Nanobody variants against a DUF429 domain-containing protein

The target is a DUF429 domain-containing protein: MPYGTLPVVVGIDLAGSPRRPTGLCLLDGTRAVTSVAFGDEEILALVKLARPAIVPIDAPLSLPSGRRSIHARTGEHLRECDRELLRRKIRFFPITLGPMRMLTARGLALKRRLVKMDYRPVECYPGAAQDVWGLPRQHRDLFGLLAGLRRLGLRGLKKTATSDELDAATAALVGRWFLDGRGTMLGGEEGILVPVIAGCGRVV

The starting binder is a nanobody, numbered sequentially along its chain: EVQLVESGGGLVQPGRSLTLSCAASGFTFSVALMGWYRQAPGKQRELVAAIFLDFIKYADSVKGRFTISRDNAKNSIYLQMNSLRPEDTALYYCAAYLRSTDRDYWGQGTQVTVSS

Modelled complex:
């Protein structure tokens, strides 16, 4: 249906269920448009509209090696990307903890649909990216997060954007940085995408 | 049954404006991906503009000149076409994509001709 323009990014702050708002961000160059959605069909409609080069998603998109179901009572609890977070002393919750199981199940299902449609979903952790960039997390200072994302070059973010929307915008910006050669995958191809600040290991 | 009915086409001089309308029925309009496409003689059908929720995409050739909008109360989308050029001459189609059916639906088209 749509023909491509320059590559765009769709960032998703996925909720654990369709009854809660999911943050969505379309990033075209520096212009970011955000909204909330609830069902997976709305998410996929945005992806069809945008035809993004990459889809960073704030949700686990893989299972630990040897685990066949997130719902199993036994099996491995840590993915290689989780072990990379441990090595870097970045706090996280294992994907097998109760609330994380529903989010992981939804993330895996969404990933399968996106891959079938020939899109590139990647796992993103907006909190880690915000820490790398020296931005406040949304629960600490939502207005400061908005200001920080604008300082990093995003245009079009509404003053009324919710925490879900700003985390989706964060995910989209990480995807943009990756396409520009300023990101890396922790834990291999099915790992977690994080931004990289050139010339040092600290947030600017 | 999904129905899309375009209107507002016509013959206009370069530099003038037209507004196209598309009335939709037979599906949940507020969550549909809607758009305008055009096809000039001898060319492939191309996207002009698309809208879903707050998200809008324009073809590069029309950015700054065309504006898509949606009125959920009237189940309609519109295309405001300003600063029309001869190369905008085409048959303009309203389209809807429904993820529930994974199908595109098309109107019959409305002709826009930009000529002196």
């Amino acid at each position: 249906m749509p023909y491509g323009t320059l590559p765009v990014v769709v960032g998703i702050d996925l909720a654990g269920s369709p009854r809660r708002p999911t943050g969505l961000c379309l990033l075209d160059g520096t212009r970011a448009v955000t909204s909330v959605a609830f069902g997976d069909e709305e998410i996929l409609a945005l992806v069809k509209l945008a035809r993004p080069a990459i889809v960073p998603i704030d949700a686990p998109l893989s299972l630990p090696s040897g685990r066949r179901s997130i719902h199993a009572r036994t099996g491995e609890h840590l993915r290689e990307c989780d072990r990379e977070l441990l090595r870097r002393k970045i706090r996280f919750f294992p994907i097998t903890l109760g609330p994380m199981r529903m989010l992981t199940a939804r993330g895996l299902a969404l990933k399968r649909r996106l891959v079938k449609m020939d899109y590139r979903p990647v796992e993103c952790y907006p909190g880690a990216a915000q820490d790398v960039w020296g931005l406040p997390r949304q629960h600490r200072d939502l207005f400061g997060l908005l200001a920080g994302l604008r300082r990093l070059g995003l245009r079009g973010l509404k003053k009324t954007a919710t925490s879900d929307e700003l985390d989706a915008a964060t995910a989209a910006l990480v995807g943009r940085w990756f396409l520009d050669g300023r990101g890396t995958m922790l834990g291999g191809e099915e790992g977690i995408l994080v931004p990289v600040i050139a010339g040092c290991g600290r947030v600017v | 049954e999904v129905q899309l009915v375009e209107s507002g086409g016509g013959l206009v001089q370069p530099g003038r404006s037209l507004t196209l309308s598309c009335a939709a029925s037979g599906f949940t309009f507020s969550v549909a991906l809607m758009g305008w496409y055009r096809q000039a003689p001898g060319k492939q059908r191309e996207l002009v503009a698309a809208i879903f929720l707050d998200f809008i995409k324009y073809a590069d050739s029309v950015k700054g000149r065309f504006t898509i909008s949606r009125d959920n109360a009237k189940n309609s989308i519109y295309l405001q076409m300003n600063s029309l050029r001869p190369e905008d001459t085409a048959l303009y189609y309203c389209a809807a994509y429904l993820r529930s059916t994974d199908r595109d639906y098309w109107g019959q088209g409305t002709q826009v001709t930009v000529s002196s």

All structures here are computed models, and all binding outcomes are predictions drawn from them, not measurements.

1. Is p.Phe52Lys, in the binder's CDR2 loop, predicted to strengthen or weaken binding? Result: It is predicted to weaken it greatly. Phe52 rests against target Glu42, Ala45 and Leu46, a largely nonpolar patch of helix. The lysine variant cannot be placed reliably, so its contacts are unknown, but burying a charge there is plausibly costly even with Glu42 nearby. The starting design remains the incumbent, the best so far.

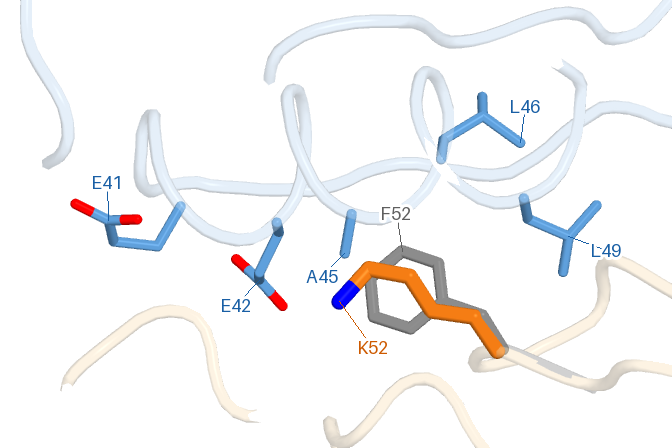
The p.Phe52Lys variant is laid onto the earlier design's pose, with the old side chain gray, the new one orange and target residues, including Glu42, Ala45 and Leu46, blue. The close-ups each come from a single predicted structure, whose polar contacts are dashed; a bond that most other predictions lack is treated as absent in the text.

2. Could p.Lys57Ala, in CDR2, boost affinity? Result: No, predicted binding falls far below the incumbent's. Lys57 lies against target Leu49 and hydrogen-bonds to the backbone of target Ala50. The variant yields no dependable model, but alanine presumably lacks the reach for the first contact and has no side-chain donor for the second.

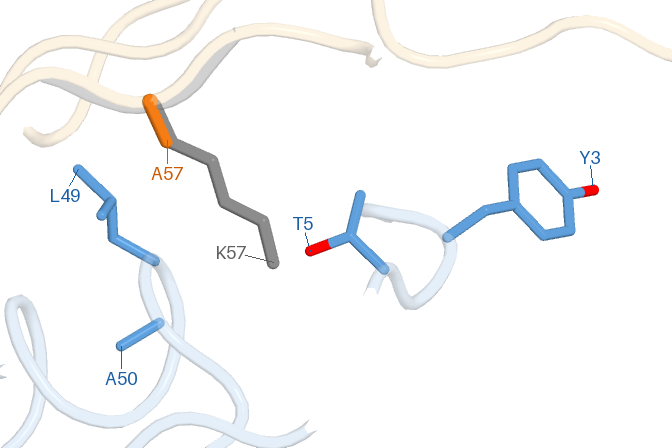
The p.Lys57Ala variant is overlaid on the earlier pose beside target Leu49 and Ala50.

3. How does p.Asp104Ile, in CDR3, compare with the incumbent in predicted affinity? Result: It falls short. Asp104 forms a salt bridge with target Lys48, which uncharged isoleucine cannot do. Losing that pairing may explain the decline, although the variant's placement is uncertain.

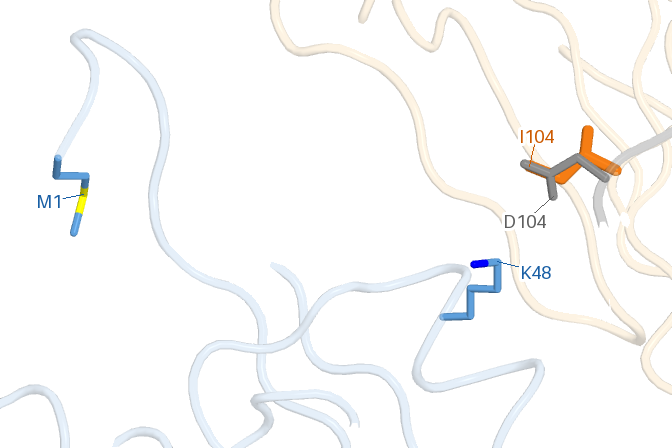
The p.Asp104Ile edit is shown with target Met1 and Lys48.

4. Is p.Asp54Asn, in CDR2, expected to give a better, worse or equivalent binder? Result: A better one, by prediction. Asp54 only grazes target Val33, Thr34, Ser35 and Lys158, whereas Asn54 hydrogen-bonds to Ser35 and the backbone of Thr34. A neutral amide can both donate and accept hydrogen bonds, which probably suits this strand better than a carboxylate. This design becomes the incumbent.

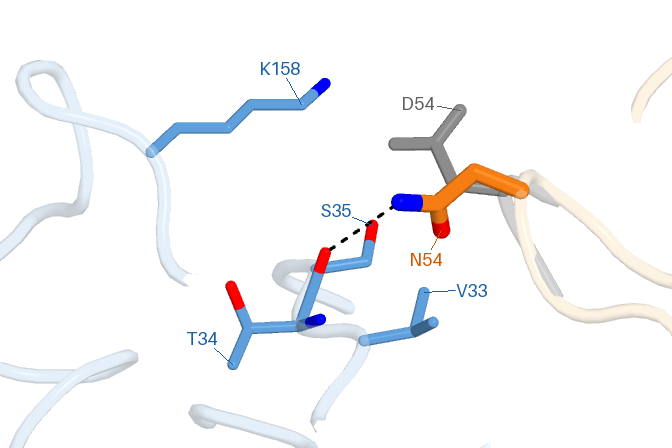
The p.Asp54Asn edit is shown with target Val33, Thr34, Ser35 and Lys158.

5. Is p.Phe52Val predicted to strengthen or weaken binding? Result: It is predicted to strengthen it greatly. Valine keeps the ring's contacts with target Ala45 and Leu46 and trades Glu42 for Leu49, while binder Leu53 takes up the Glu42 contact. A smaller nonpolar side chain may let CDR2 settle more favorably in this particular design. The edit is carried forward.

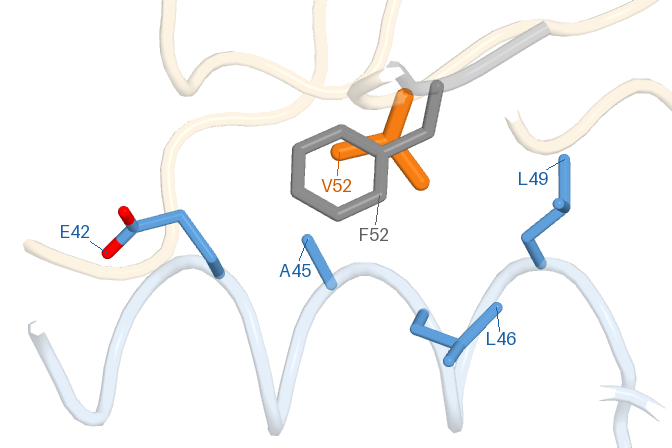
Target Glu42, Ala45, Leu46 and Leu49 are drawn around p.Phe52Val.

6. Could p.Phe55Tyr, in CDR2, raise affinity? Result: No, predicted binding drops sharply. Phe55 nestles among target Leu24, Leu26, Val33, Thr34, Ser35 and Leu46, where strands meet the helix. No trustworthy pose emerges with tyrosine, but this mostly hydrophobic pocket may offer its hydroxyl neither room nor a partner. Phenylalanine stays.

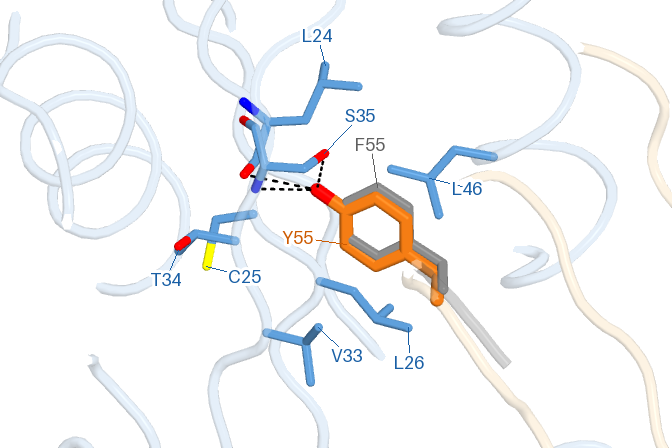
The p.Phe55Tyr edit appears among target Leu24, Leu26, Val33 and Leu46.

7. How does p.Leu53Val, in CDR2, measure up to the incumbent? Result: Its predicted affinity is lower, so leucine stays. Both side chains touch target Glu42, and the contacts do not explain the difference.

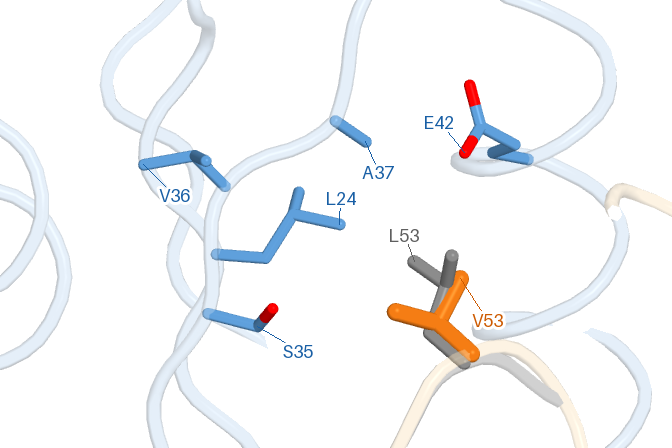
The p.Leu53Val edit is shown near target Ser35, Val36, Ala37 and Glu42.

8. Does p.Tyr97Trp, in CDR3, make a better, worse or equivalent binder? Result: A better binder is predicted. Tyr97 meets only target Lys48, while Trp97 spreads across Leu44, Ala45 and Lys48. Elsewhere, binder Arg99 gains contact with target Arg113, and binder Val52 loses target Leu49. Broader coverage of the helix may be what helps in this setting. This design becomes the incumbent.

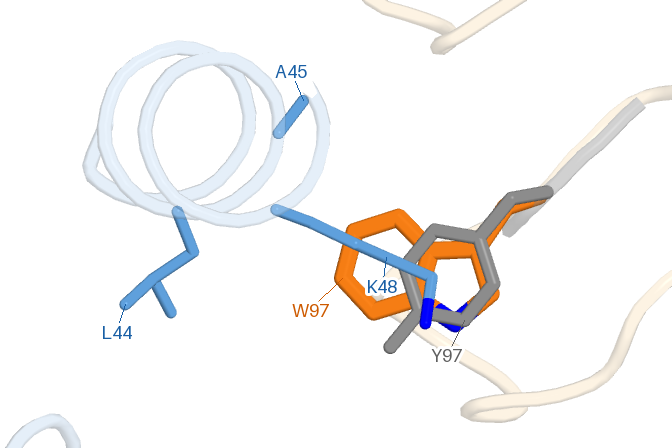
Target Leu44, Ala45 and Lys48 are drawn beside p.Tyr97Trp.

9. Is p.Leu33Gln, in CDR1, predicted to strengthen or weaken binding? Result: It is predicted to weaken it greatly. Leu33 sits against target Lys48 and Leu49. Glutamine keeps Leu49 and hydrogen-bonds to the target's Ala45 backbone, but gives up Lys48. Binder Val52 regains target Leu49, and binder Arg99 stops touching target Arg113. The new bond apparently cannot repay the cost of putting a polar group in nonpolar surroundings.

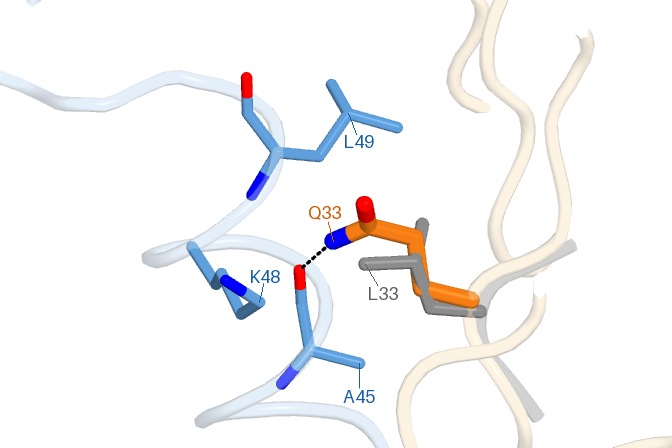
The p.Leu33Gln edit is shown with target Ala45, Lys48 and Leu49.

10. Could p.Leu33Trp boost affinity? Result: No, it is expected to reduce binding. Tryptophan retains leucine's contacts with target Lys48 and Leu49 and adds Ala45, while binder Val52 again reaches Leu49. These gains do not account for the decline, though the bulky indole may fit awkwardly. Leucine stays.

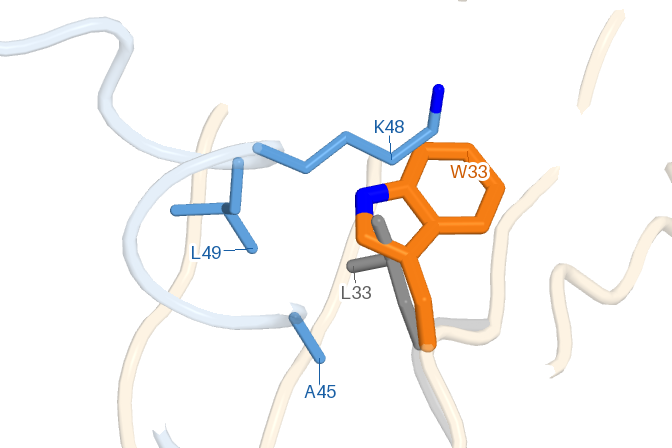
The p.Leu33Trp edit appears against target Ala45, Lys48 and Leu49.

11. How does p.Arg99Ser, in CDR3, compare with the incumbent? Result: It outperforms it in predicted affinity. Arg99 touches target Glu41, Leu44 and Arg113, bringing two positive charges close together. Serine keeps Leu44, and its backbone hydrogen-bonds to Arg113. Binder Trp97 also gains target Met117, while binder Ala50 eases away from target Leu49. Relief of repulsion and the new bond probably both contribute. The edit is carried forward.

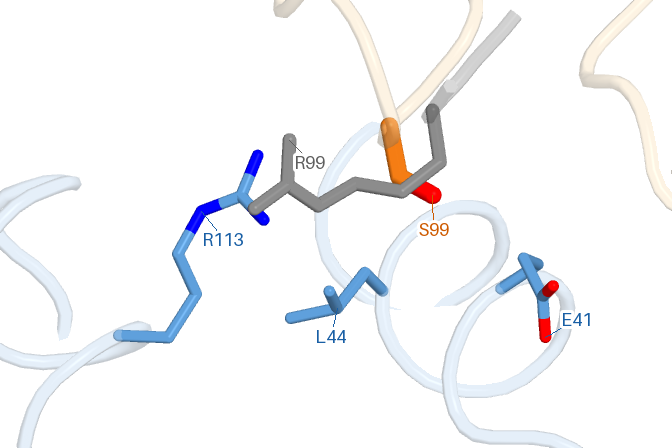
Target Glu41, Leu44 and Arg113 are drawn around p.Arg99Ser.

12. Does p.Val31Lys, in CDR1, give a better, worse or equivalent binder? Result: Predicted binding is about equivalent. Both residues lie against target Glu41 and Glu42, and binder Ala50 recovers its contact with target Leu49. Lysine forms no modeled salt bridge with either glutamate, which may be why its charge brings no benefit. Valine stays.

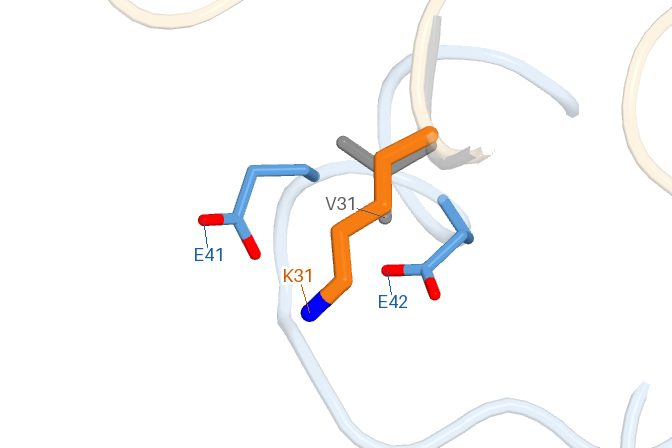
The p.Val31Lys edit is shown with target Glu41 and Glu42.

13. Is p.Val31Asn predicted to strengthen or weaken binding? Result: Neither; predicted binding stays about the same. Like valine, asparagine touches target Glu41 and Glu42, and binder Ala50 again meets target Leu49. The position seems to accept nonpolar, polar and positive side chains alike. The incumbent stands.

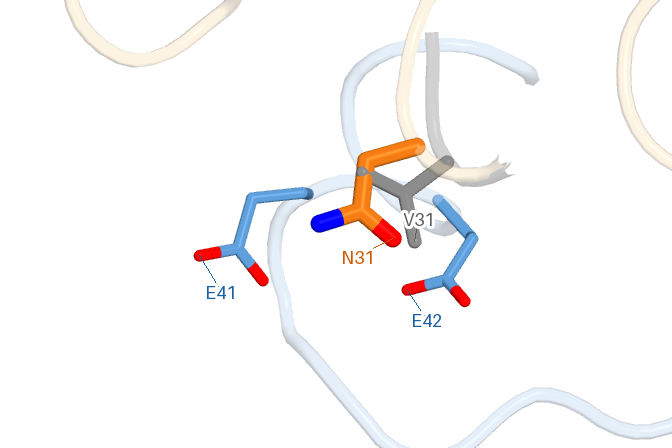
The p.Val31Asn edit appears beside target Glu41 and Glu42.

14. Could p.Leu33Phe improve affinity? Result: No, binding is expected to stay level. Phenylalanine covers target Lys48 and Leu49 as leucine does, and binder Ala50 and Val52 both pick up Leu49. Taken with glutamine and tryptophan, this suggests a site for a nonpolar side chain of limited bulk. Leucine is retained.

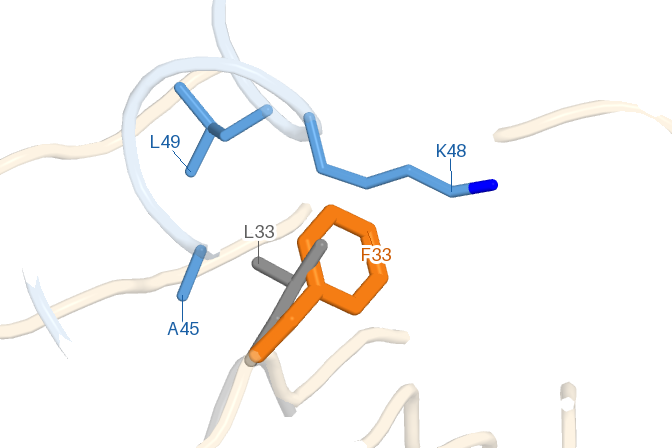
Target Ala45, Lys48 and Leu49 are drawn beside p.Leu33Phe.

15. How does p.Val52Phe, which restores the starting residue, compare with the incumbent? Result: It closely matches it in predicted affinity. Phenylalanine keeps valine's contacts with target Ala45 and Leu46 and takes Glu42 back from binder Leu53, while binder Ala50 gains target Leu49. Valine's large earlier advantage may depend on the surrounding sequence, which has since changed in CDR3; the contacts do not show why it disappears. Valine stays.

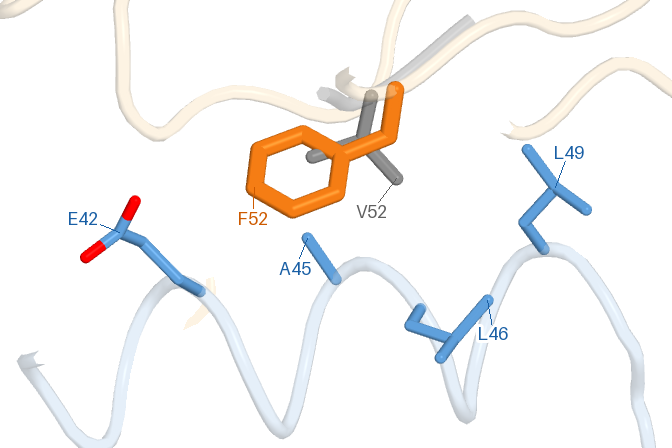
The p.Val52Phe edit is shown with target Glu42, Ala45, Leu46 and Leu49.

16. Does p.Ala50Met, in CDR2, make a better, worse or equivalent binder? Result: A roughly equivalent one is predicted. Binder Ala50 only brushes target Leu49, whereas the longer methionine presses against it. The added nonpolar contact seems tolerated but unnecessary, and alanine stays.

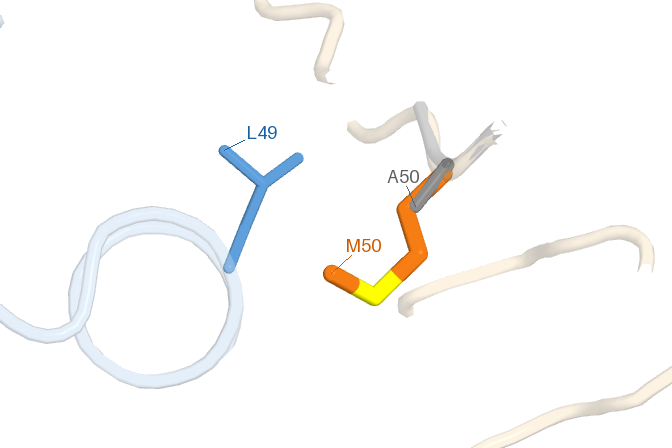
The p.Ala50Met edit appears next to target Leu49.

17. Is p.Trp97Tyr, a return to the starting residue, predicted to strengthen or weaken binding? Result: Neither; predicted binding hardly moves. Tryptophan touches target Leu44, Ala45, Lys48 and Met117, and tyrosine only Lys48, so the contacts leave the tie unexplained. The larger ring may matter less once binder Ser99 is present. The incumbent keeps tryptophan.

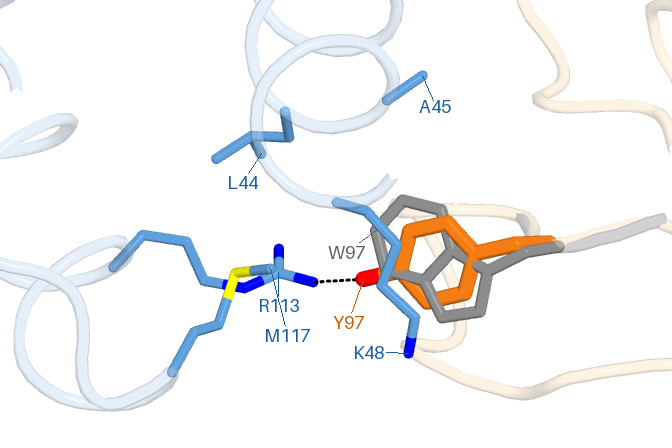
The p.Trp97Tyr edit is shown with target Leu44, Ala45, Lys48, Arg113 and Met117.

The best design overall carries p.Phe52Val + p.Asp54Asn + p.Tyr97Trp + p.Arg99Ser. Its interface is modeled with confidence, and it is predicted to bind far better than the start.

Its sequence is: EVQLVESGGGLVQPGRSLTLSCAASGFTFSVALMGWYRQAPGKQRELVAAIVLNFIKYADSVKGRFTISRDNAKNSIYLQMNSLRPEDTALYYCAAWLSSTDRDYWGQGTQVTVSS

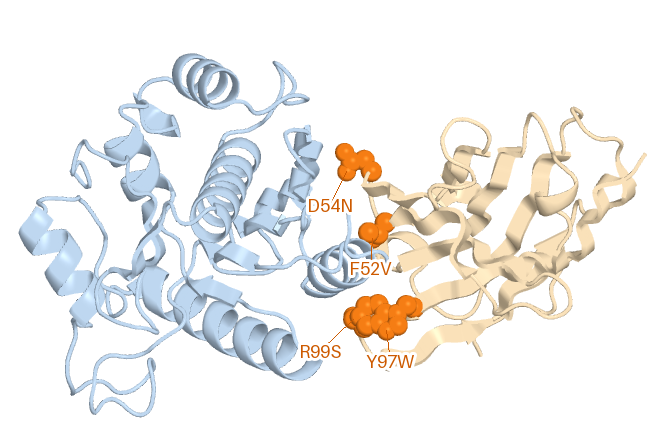
The whole final complex shows the target in pale blue and the binder in pale orange, with side chains that differ from the start as orange spheres.

Against this target, the predictions favor nonpolar packing bordered by hydrogen bonds. Binder Phe55 fills the pocket around target Leu24, Leu26, Val33 and Leu46. Leucine or phenylalanine at binder position 33, and valine or phenylalanine at 52, cover the target helix from Ala45 to Leu49, with leucine preferred to valine at 53. An aromatic residue at binder position 97 meets target Lys48. Val52 and Trp97 each help when introduced, yet either can be reverted singly in the final design with little predicted change.

Among the binder's polar positions, the predictions favor asparagine at 54 for target Thr34 and Ser35, lysine at 57 for the target backbone around Leu49, and a small neutral serine at 99 beside target Arg113. They also favor aspartate over isoleucine at 104, although its starting salt bridge is not among the final contacts. Binder positions 31 and 50 tolerate the substitutions tried.

The predictions argue against giving the binder lysine at 52, a carboxylate at 54, a ring hydroxyl at 55, alanine at 57, arginine at 99, or either polar glutamine or bulky tryptophan at 33.